Designing a minibinder against a gammaproteobacterial nucleotidyltransferase

The target is a nucleotidyltransferase from Gammaproteobacteria: MNKRLTNNLKRERQVIAQESARIMIGHGIRDYSHAKQKAADRLNMSSNGSLPSNKEIELAISEQLQIFDSKNHEKLLRKMRKTALSIMQIFKAYSPRLVGPVLKGTADKNSAINFHIFTDSPESIAFEITNMNIKFKSYERRLKTCHGNFAMYAGFEFNFNNEIIQITIFPFDGIRQSPNSPINGKPMKRADINVVINLLANV

The starting binder, which serves as the first parent, is: MLTRSERRFLRRLYRFLKFLFRKRGLVFKGTEDNLNLSDQKLTPDDREQIRRFMSAMAPSPSQFDRVFDSLFR

Predicted starting complex, target first:
Amino acid sequence: MNKRLTNNLKRERQVIAQESARIMIGHGIRDYSHAKQKAADRLNMSSNGSLPSNKEIELAISEQLQIFDSKNHEKLLRKMRKTALSIMQIFKAYSPRLVGPVLKGTADKNSAINFHIFTDSPESIAFEITNMNIKFKSYERRLKTCHGNFAMYAGFEFNFNNEIIQITIFPFDGIRQSPNSPINGKPMKRADINVVINLLANV
Amino acid sequence: MLTRSERRFLRRLYRFLKFLFRKRGLVFKGTEDNLNLSDQKLTPDDREQIRRFMSAMAPSPSQFDRVFDSLFR
């Protein structure tokens, strides 16, 4: 009896704390006392019960903000990876590989979606992009080869589905010779379309 | 006298035009040194595709203008 009553009061306090946090985050209310009372009224819970402390509400706020930030990152990454699949289908004849932060899961909203593609005819890539009826620009990228020397690689950048796409073009035989990452010096990880499909299935 | 970047642009344009003409089933009659297309039967869509390529690849707006005018004079 007393243990059951104590557990019910503890559960009630946690529910009010979570509702207080939602009210403060959602409405910009900074008054803990006002938020507690509004939460208790909204939940039809007696204010004679154990109201949460300001510290308990502050902890609930931190938890809800952490979940929100994690959810937003997952949504962003999933959108970028879905866009990556679309690009890989368009360029499937060129054995496209996803590289960089979108592959690694470290991308943010300012990250480009980076690909390596393989052809000895770069003009065919320009032809495909010009058929997409979009603006694009060329770039050159300096990468350290797996043999330790530096080489320059042509590439194209454009916007697709509100994402920045960067495609770096390698000779056909470059598919077996991944350049070193400019970030950590190790061979760059390259993912084919099946790896990207699996990444989206495991979300 | 053309700069290194201008020669590279013209070489890339030449290769792109050859590829475009092949895709259209047309015979490309130009050379790397003479890219005049006024005698070619190109659609408005083809011309716009060439414009998009040149806009992306030209080293400067003045090089774009000179070469584009020369293509369709």
């Amino acid at each position: 009896m007393n243990k059951r009553l104590t557990n019910n009061l503890k559960r009630e306090r946690q529910v009010i704390a979570q509702e207080s946090a939602r009210i403060m985050i959602g409405h910009g209310i900074r008054d803990y006392s006002h938020a507690k009372q509004k939460a208790a009224d909204r939940l039809n819970m007696s204010s004679n019960g154990s109201l949460p402390s300001n510290k308990e509400i502050e902890l609930a706020i931190s938890e809800q903000l952490q979940i929100f930030d994690s959810k937003n990152h997952e949504k962003l990454l999933r959108k970028m990876r879905k866009t990556a699949l679309s690009i890989m289908q368009i360029f499937k004849a060129y054995s496209p590989r996803l590289v960089g932060p979108v592959l690694k899961g470290t991308a943010d909203k300012n990250s480009a979606i980076n690909f390596h593609i393989f052809t000895d005819s770069p003009e065919s890539i320009a032809f495909e992009i010009t058929n997409m009826n979009i603006k694009f620009k060329s770039y050159e990228r300096r990468l350290k080869t797996c043999h330790g020397n530096f080489a320059m690689y042509a590439g194209f950048e454009f916007n697709f589905n509100n994402e920045i796409i960067q495609i770096t073009i390698f000779p056909f035989d470059g598919i077996r010779q991944s350049p070193n990452s400019p970030i950590n010096g190790k061979p760059m990880k390259r993912a084919d379309i099946n790896v990207v499909i699996n990444l989206l299935a495991n979300v | 006298m053309l700069t290194r970047s201008e020669r590279r642009f013209l070489r890339r344009l030449y290769r792109f035009l050859k590829f475009l003409f092949r895709k259209r089933g047309l015979v490309f009659k130009g050379t790397e040194d003479n890219l005049n297309l006024s005698d070619q039967k190109l659609t408005p869509d083809d011309r716009e595709q060439i414009r998009r390529f040149m806009s992306a690849m030209a080293p400067s707006p003045s090089q774009f203008d000179r070469v584009f005018d020369s293509l369709f004079r």

Every structure and every effect on binding described here is a computed prediction, not a measurement.

The first mutant puts asparagine in place of Phe53, which lies on the binder's second helix and rests against the target's Ala126. Predicted affinity falls steeply. The binder can no longer be placed reliably, probably because a small polar amide cannot cover a nonpolar surface as the ring does.

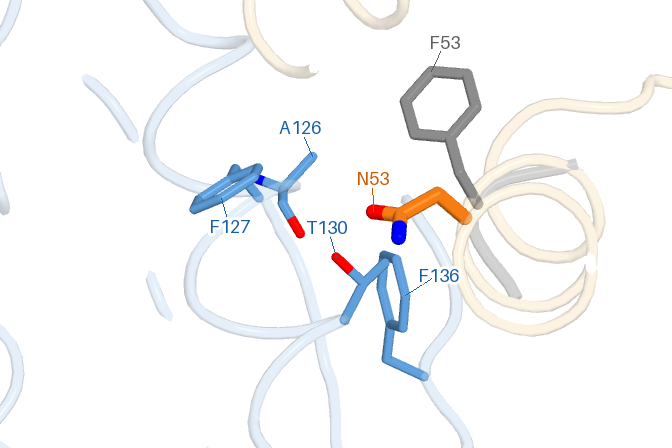
Asparagine (orange) in place of Phe53 (gray), overlaid on the parent's pose, with target residues Ala126, Phe127, Thr130 and Phe136 in blue. Each close-up shows one of several predicted models, with close polar atoms joined by dashes; a bond that most other predictions lack is treated as absent in the text.

One turn along that helix, valine replaces Ala56, whose methyl group meets the target's Phe136. This mutant ranks far worse than the parent. No dependable binding arrangement emerges, suggesting that the space is too tight for a branched side chain.

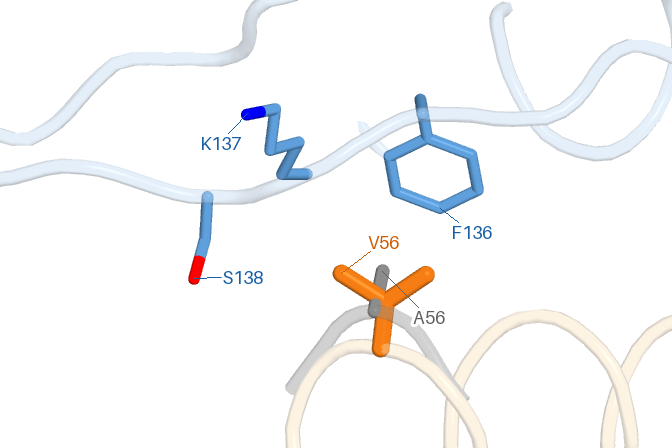
Valine in place of Ala56, beside target residues Phe136, Lys137 and Ser138.

On the binder's first helix, tyrosine takes the place of Arg24, which only grazes the target's Phe127. The swap is expected to hurt badly. The binder's position becomes uncertain, a result that so marginal a contact does not explain.

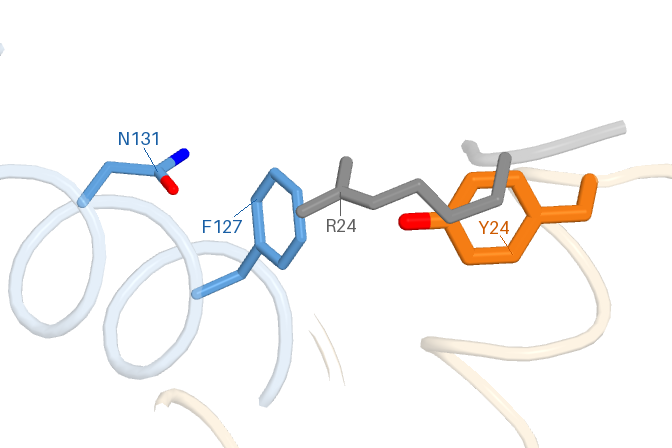
Tyrosine in place of Arg24, with target residues Phe127 and Asn131.

The next mutant has leucine in place of Arg15, a first-helix residue just within reach of the target's Glu123. The modelled interface deteriorates. Leucine does settle against the glutamate, but that contact may not repay the loss of a positive charge near an acidic group.

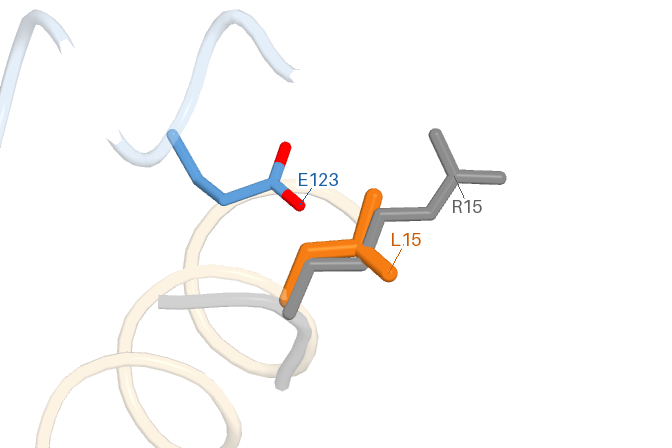
Leucine in place of Arg15, near the target's Glu123.

Isoleucine is then tried in place of Leu20, which leans on the target's Phe127 from the first helix. Predicted affinity falls. Isoleucine still touches the ring, while the binder's Gln49 loses its hydrogen bond to the Phe127 backbone. As the two side chains are isomers, shape is the likely cause.

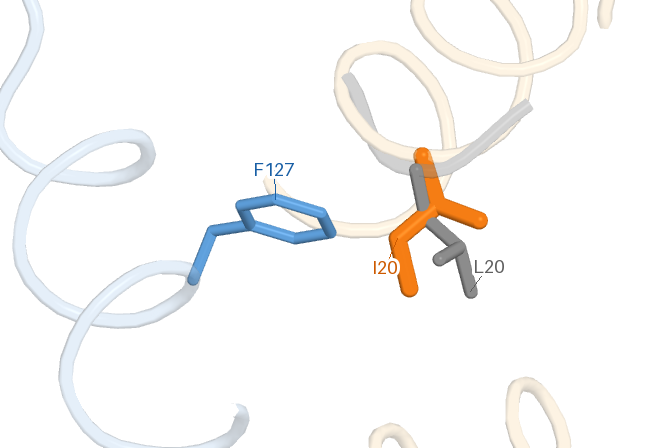
Isoleucine in place of Leu20, beside the target's Phe127.

Next door, asparagine replaces Phe19, whose ring lies across the target's Glu123, Ser124 and Phe127. The mutant ranks much worse. It has no convincing placement, presumably because asparagine cannot supply the nonpolar surface that covers this stretch of target helix.

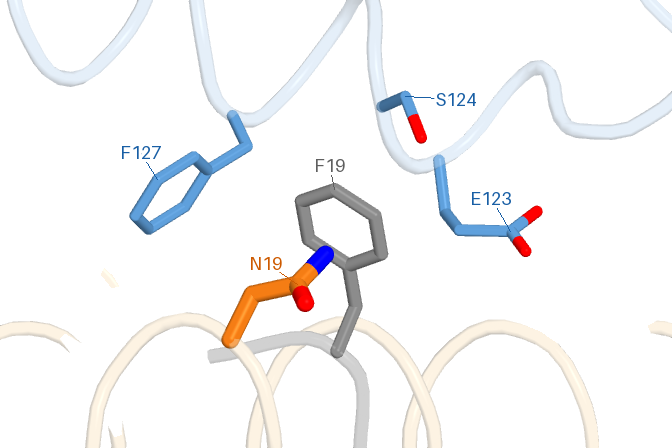
Asparagine in place of Phe19, with target residues Glu123, Ser124 and Phe127.

Another swap puts arginine in place of Leu20, again at the contact with the target's Phe127. The modelled interface deteriorates severely. The complex is no longer well defined, and a long charged side chain is probably costly to bury where leucine sits.

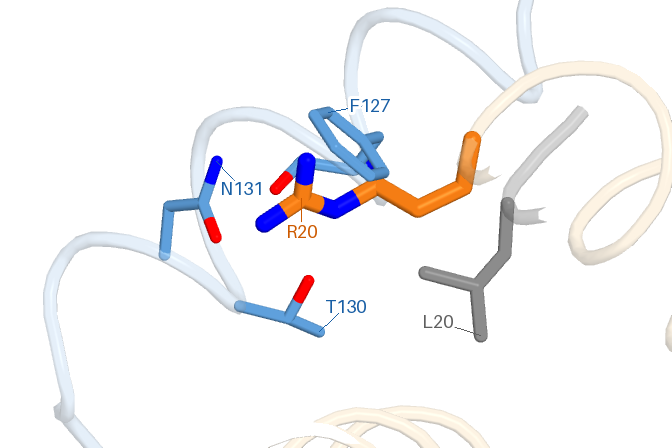
Arginine in place of Leu20, overlaid on the parent's pose, with target residues Phe127, Thr130 and Asn131.

On the second helix, asparagine takes the place of Gln49. The glutamine touches the target's Phe127 and Thr130 and forms hydrogen bonds to Thr130, Asn131 and the Phe127 backbone. Predicted affinity drops sharply. Asparagine retains only the contact with Thr130 and the bond to Asn131, so the same amide, held one methylene shorter, apparently lacks the reach.

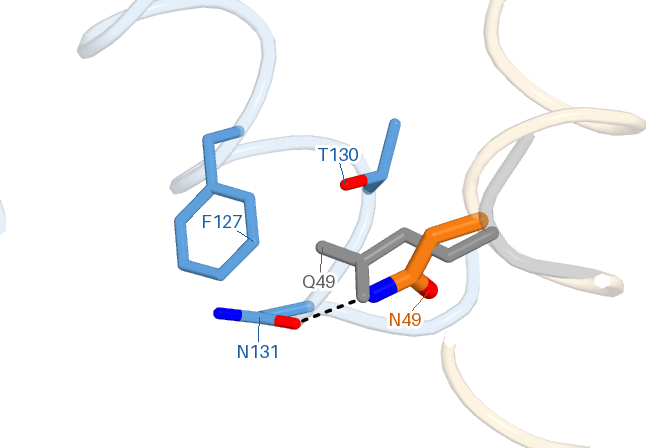
Asparagine in place of Gln49, with target residues Phe127, Thr130 and Asn131.

Phenylalanine in place of Leu20 gives the target's Phe127 an aromatic neighbor instead of an aliphatic one. This is expected to hurt greatly. The rings meet, but the binder's Gln49 loses its hold on Phe127 and its hydrogen bond to Thr130, while Ala56 gains contact with the target's Lys137 and backbone hydrogen bonds to Ser138. The extra bulk may shift the binder across the site.

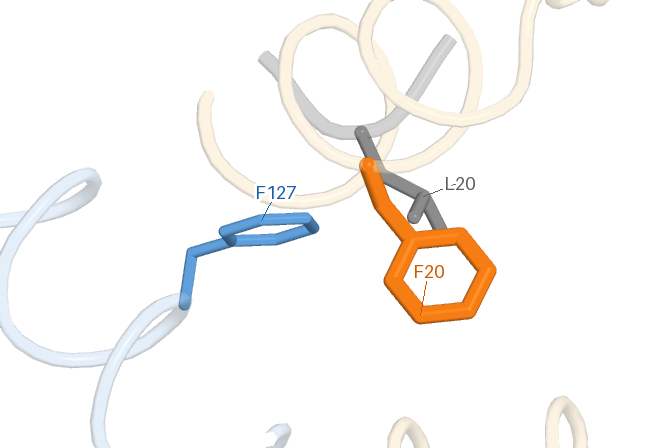
Phenylalanine in place of Leu20, beside the target's Phe127.

Leucine next replaces Phe16, a first-helix residue covering the target's Ala126 and Phe127. The result ranks far below the parent. Its docking is unreliable even though leucine is hydrophobic, which suggests a need for the ring's size or flat face.

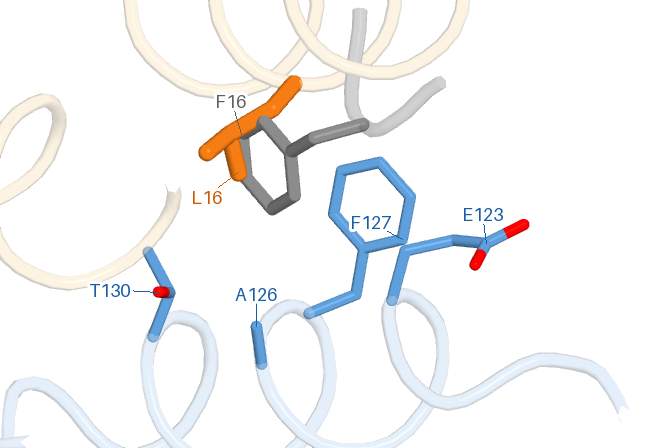
Leucine in place of Phe16, with target residues Glu123, Ala126, Phe127 and Thr130.

Glutamine is tried in place of Leu20, the leucine against the target's Phe127. Predicted affinity falls a long way, and no trustworthy complex results. Taken together, the swaps here imply that both the nonpolar character and the particular shape of leucine matter.

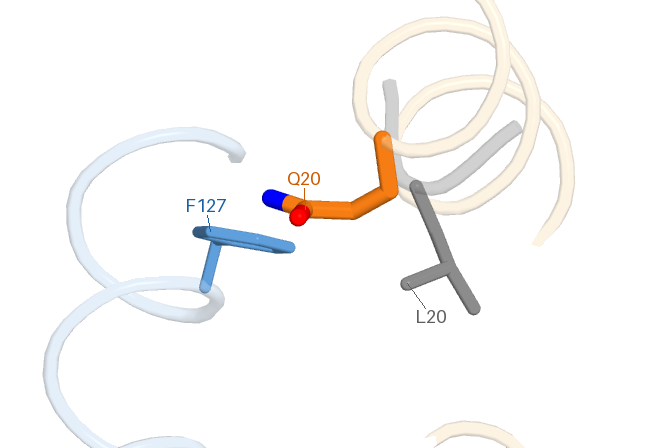
Glutamine in place of Leu20, overlaid on the parent's pose, with the target's Phe127.

At the end of the second helix, leucine takes the place of Met57, which contacts the target's strand residues Ser138 and Phe156. The modelled interface improves, and this mutant becomes the parent. Leucine keeps Ser138 but leaves Phe156, while the binder's Arg8 and Arg24 settle against the target's Glu140 and Phe127, respectively. A less flexible side chain may seat the helix better, though the local contacts offer no clear explanation.

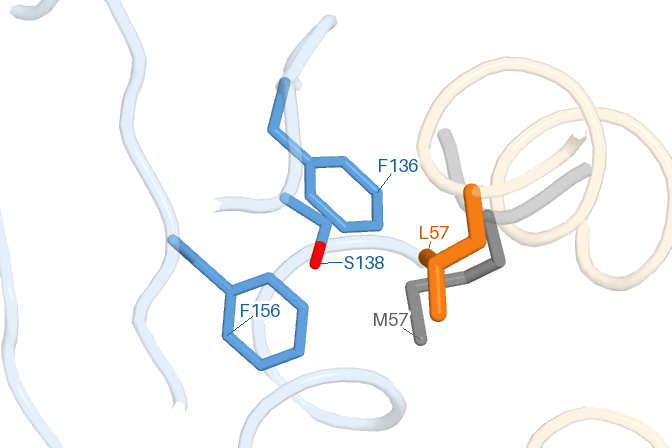
Leucine in place of Met57, with target residues Phe136, Ser138 and Phe156.

In the adjoining loop, glutamine replaces Ala58, which has no lasting contact with the target. Predicted affinity is essentially unchanged, and the swap is not kept. Glutamine reaches the target's Lys137 and hydrogen-bonds to the Ser138 backbone, and the binder's Ala56 also meets Lys137. However, Arg8 and Gln49 let go of the target's Glu140 and Phe127, so gains and losses may cancel.

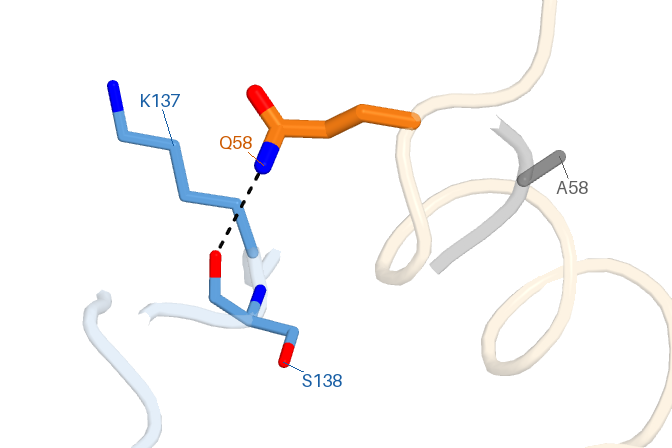
Glutamine in place of Ala58, beside target residues Lys137 and Ser138.

Back on the first helix, isoleucine takes the place of Phe19, the ring spanning the target's Glu123, Ser124 and Phe127. The mutant ranks better and becomes the parent, with Leu57 retained. Isoleucine touches the same residues, so nonpolar character seems to matter more here than aromaticity. The smaller side chain may also let the binder resettle: Phe16 reaches the target's Glu123, Leu57 meets its Phe156, and the Ala56 backbone bonds to its Ser138. The contacts gained earlier by Arg8 and Arg24 lapse, as does the bond from Gln49 to the target's Phe127 backbone.

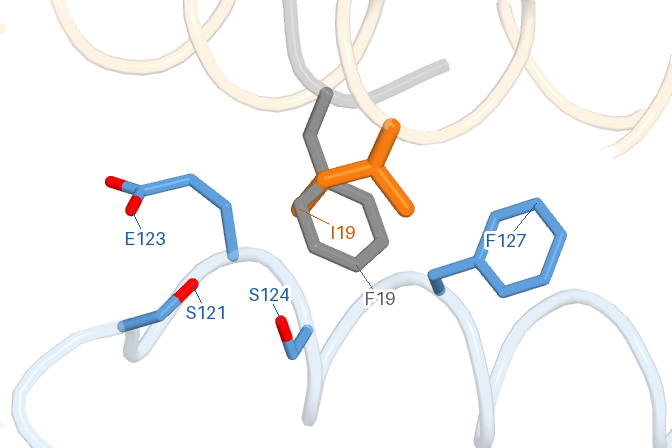
Isoleucine in place of Phe19, with target residues Ser121, Glu123, Ser124 and Phe127.

Valine then replaces Phe53, which in this parent lies against the target's Glu123 and Ala126. The swap is expected to hurt and is dropped. Valine merely brushes the target's Thr130 and Phe136. Alongside the asparagine mutant, this suggests that the position needs bulk as well as hydrophobicity.

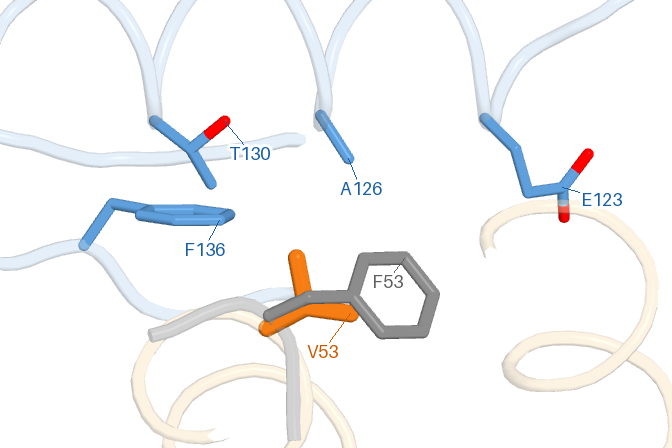
Valine in place of Phe53, with target residues Glu123, Ala126, Thr130 and Phe136.

Also on the second helix, leucine goes in place of Arg52, which now touches only Asn133 in a target loop. Predicted affinity rises, and the swap is kept. Leucine nestles against the target's Thr130, Asn133 and Ile134, although the binder's Leu57 loses contact with the target's Phe156. A compact nonpolar side chain probably suits the threonine methyl group and the isoleucine better than a charged one does.

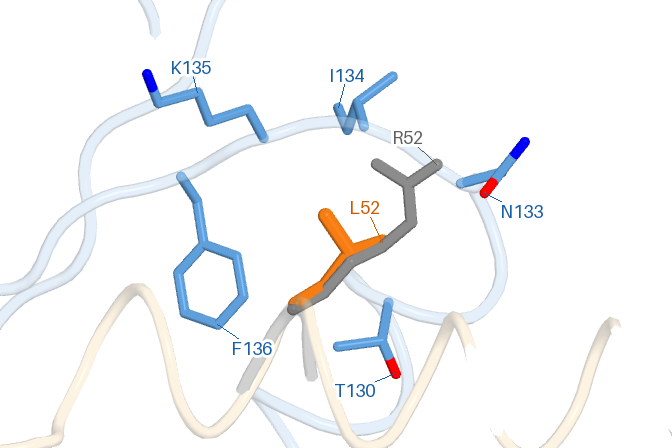
Leucine in place of Arg52, with target residues Thr130, Asn133, Ile134, Lys135 and Phe136.

The best design combines Ile19, Leu52 and Leu57 and ranks far better than the starting binder in the predictions: MLTRSERRFLRRLYRFLKILFRKRGLVFKGTEDNLNLSDQKLTPDDREQIRLFMSALAPSPSQFDRVFDSLFR

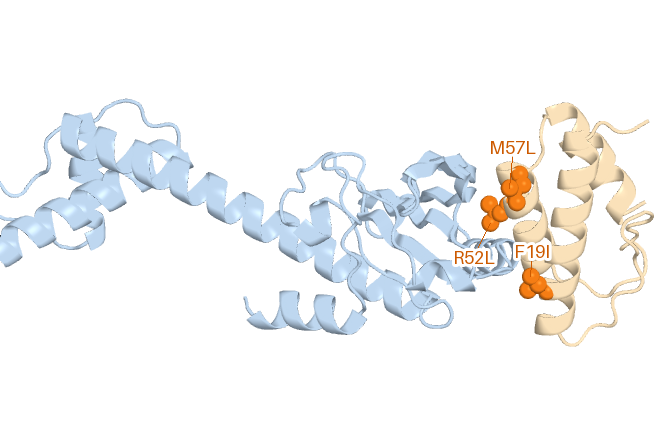
The final complex, with the target pale blue, the binder pale orange and the side chains that differ from the start shown as orange spheres.

The predictions favor a binder that covers the target helix around Glu123, Ala126, Phe127 and Thr130 with closely fitted nonpolar side chains. On the binder, that means aromatic rings at 16 and 53, leucine at 20, and a hydrophobic residue at 19, where isoleucine outranks phenylalanine. Toward the neighboring target loop and strands, they favor leucine at 52 and 57 and a small alanine at 56. The preferred polar residues are glutamine at 49, which hydrogen-bonds to the target's Thr130, and arginine at 15, near its Glu123. The binder's Arg12 forms a modelled salt bridge with that glutamate, though no swap tests its worth.

The changes to avoid, by the same predictions, are polar or charged groups within the nonpolar patch, smaller side chains at 16, 49 or 53, extra bulk at 20 or 56, and tyrosine in place of Arg24. An added contact is no guarantee of higher predicted affinity, because a gain at one position can come with losses elsewhere.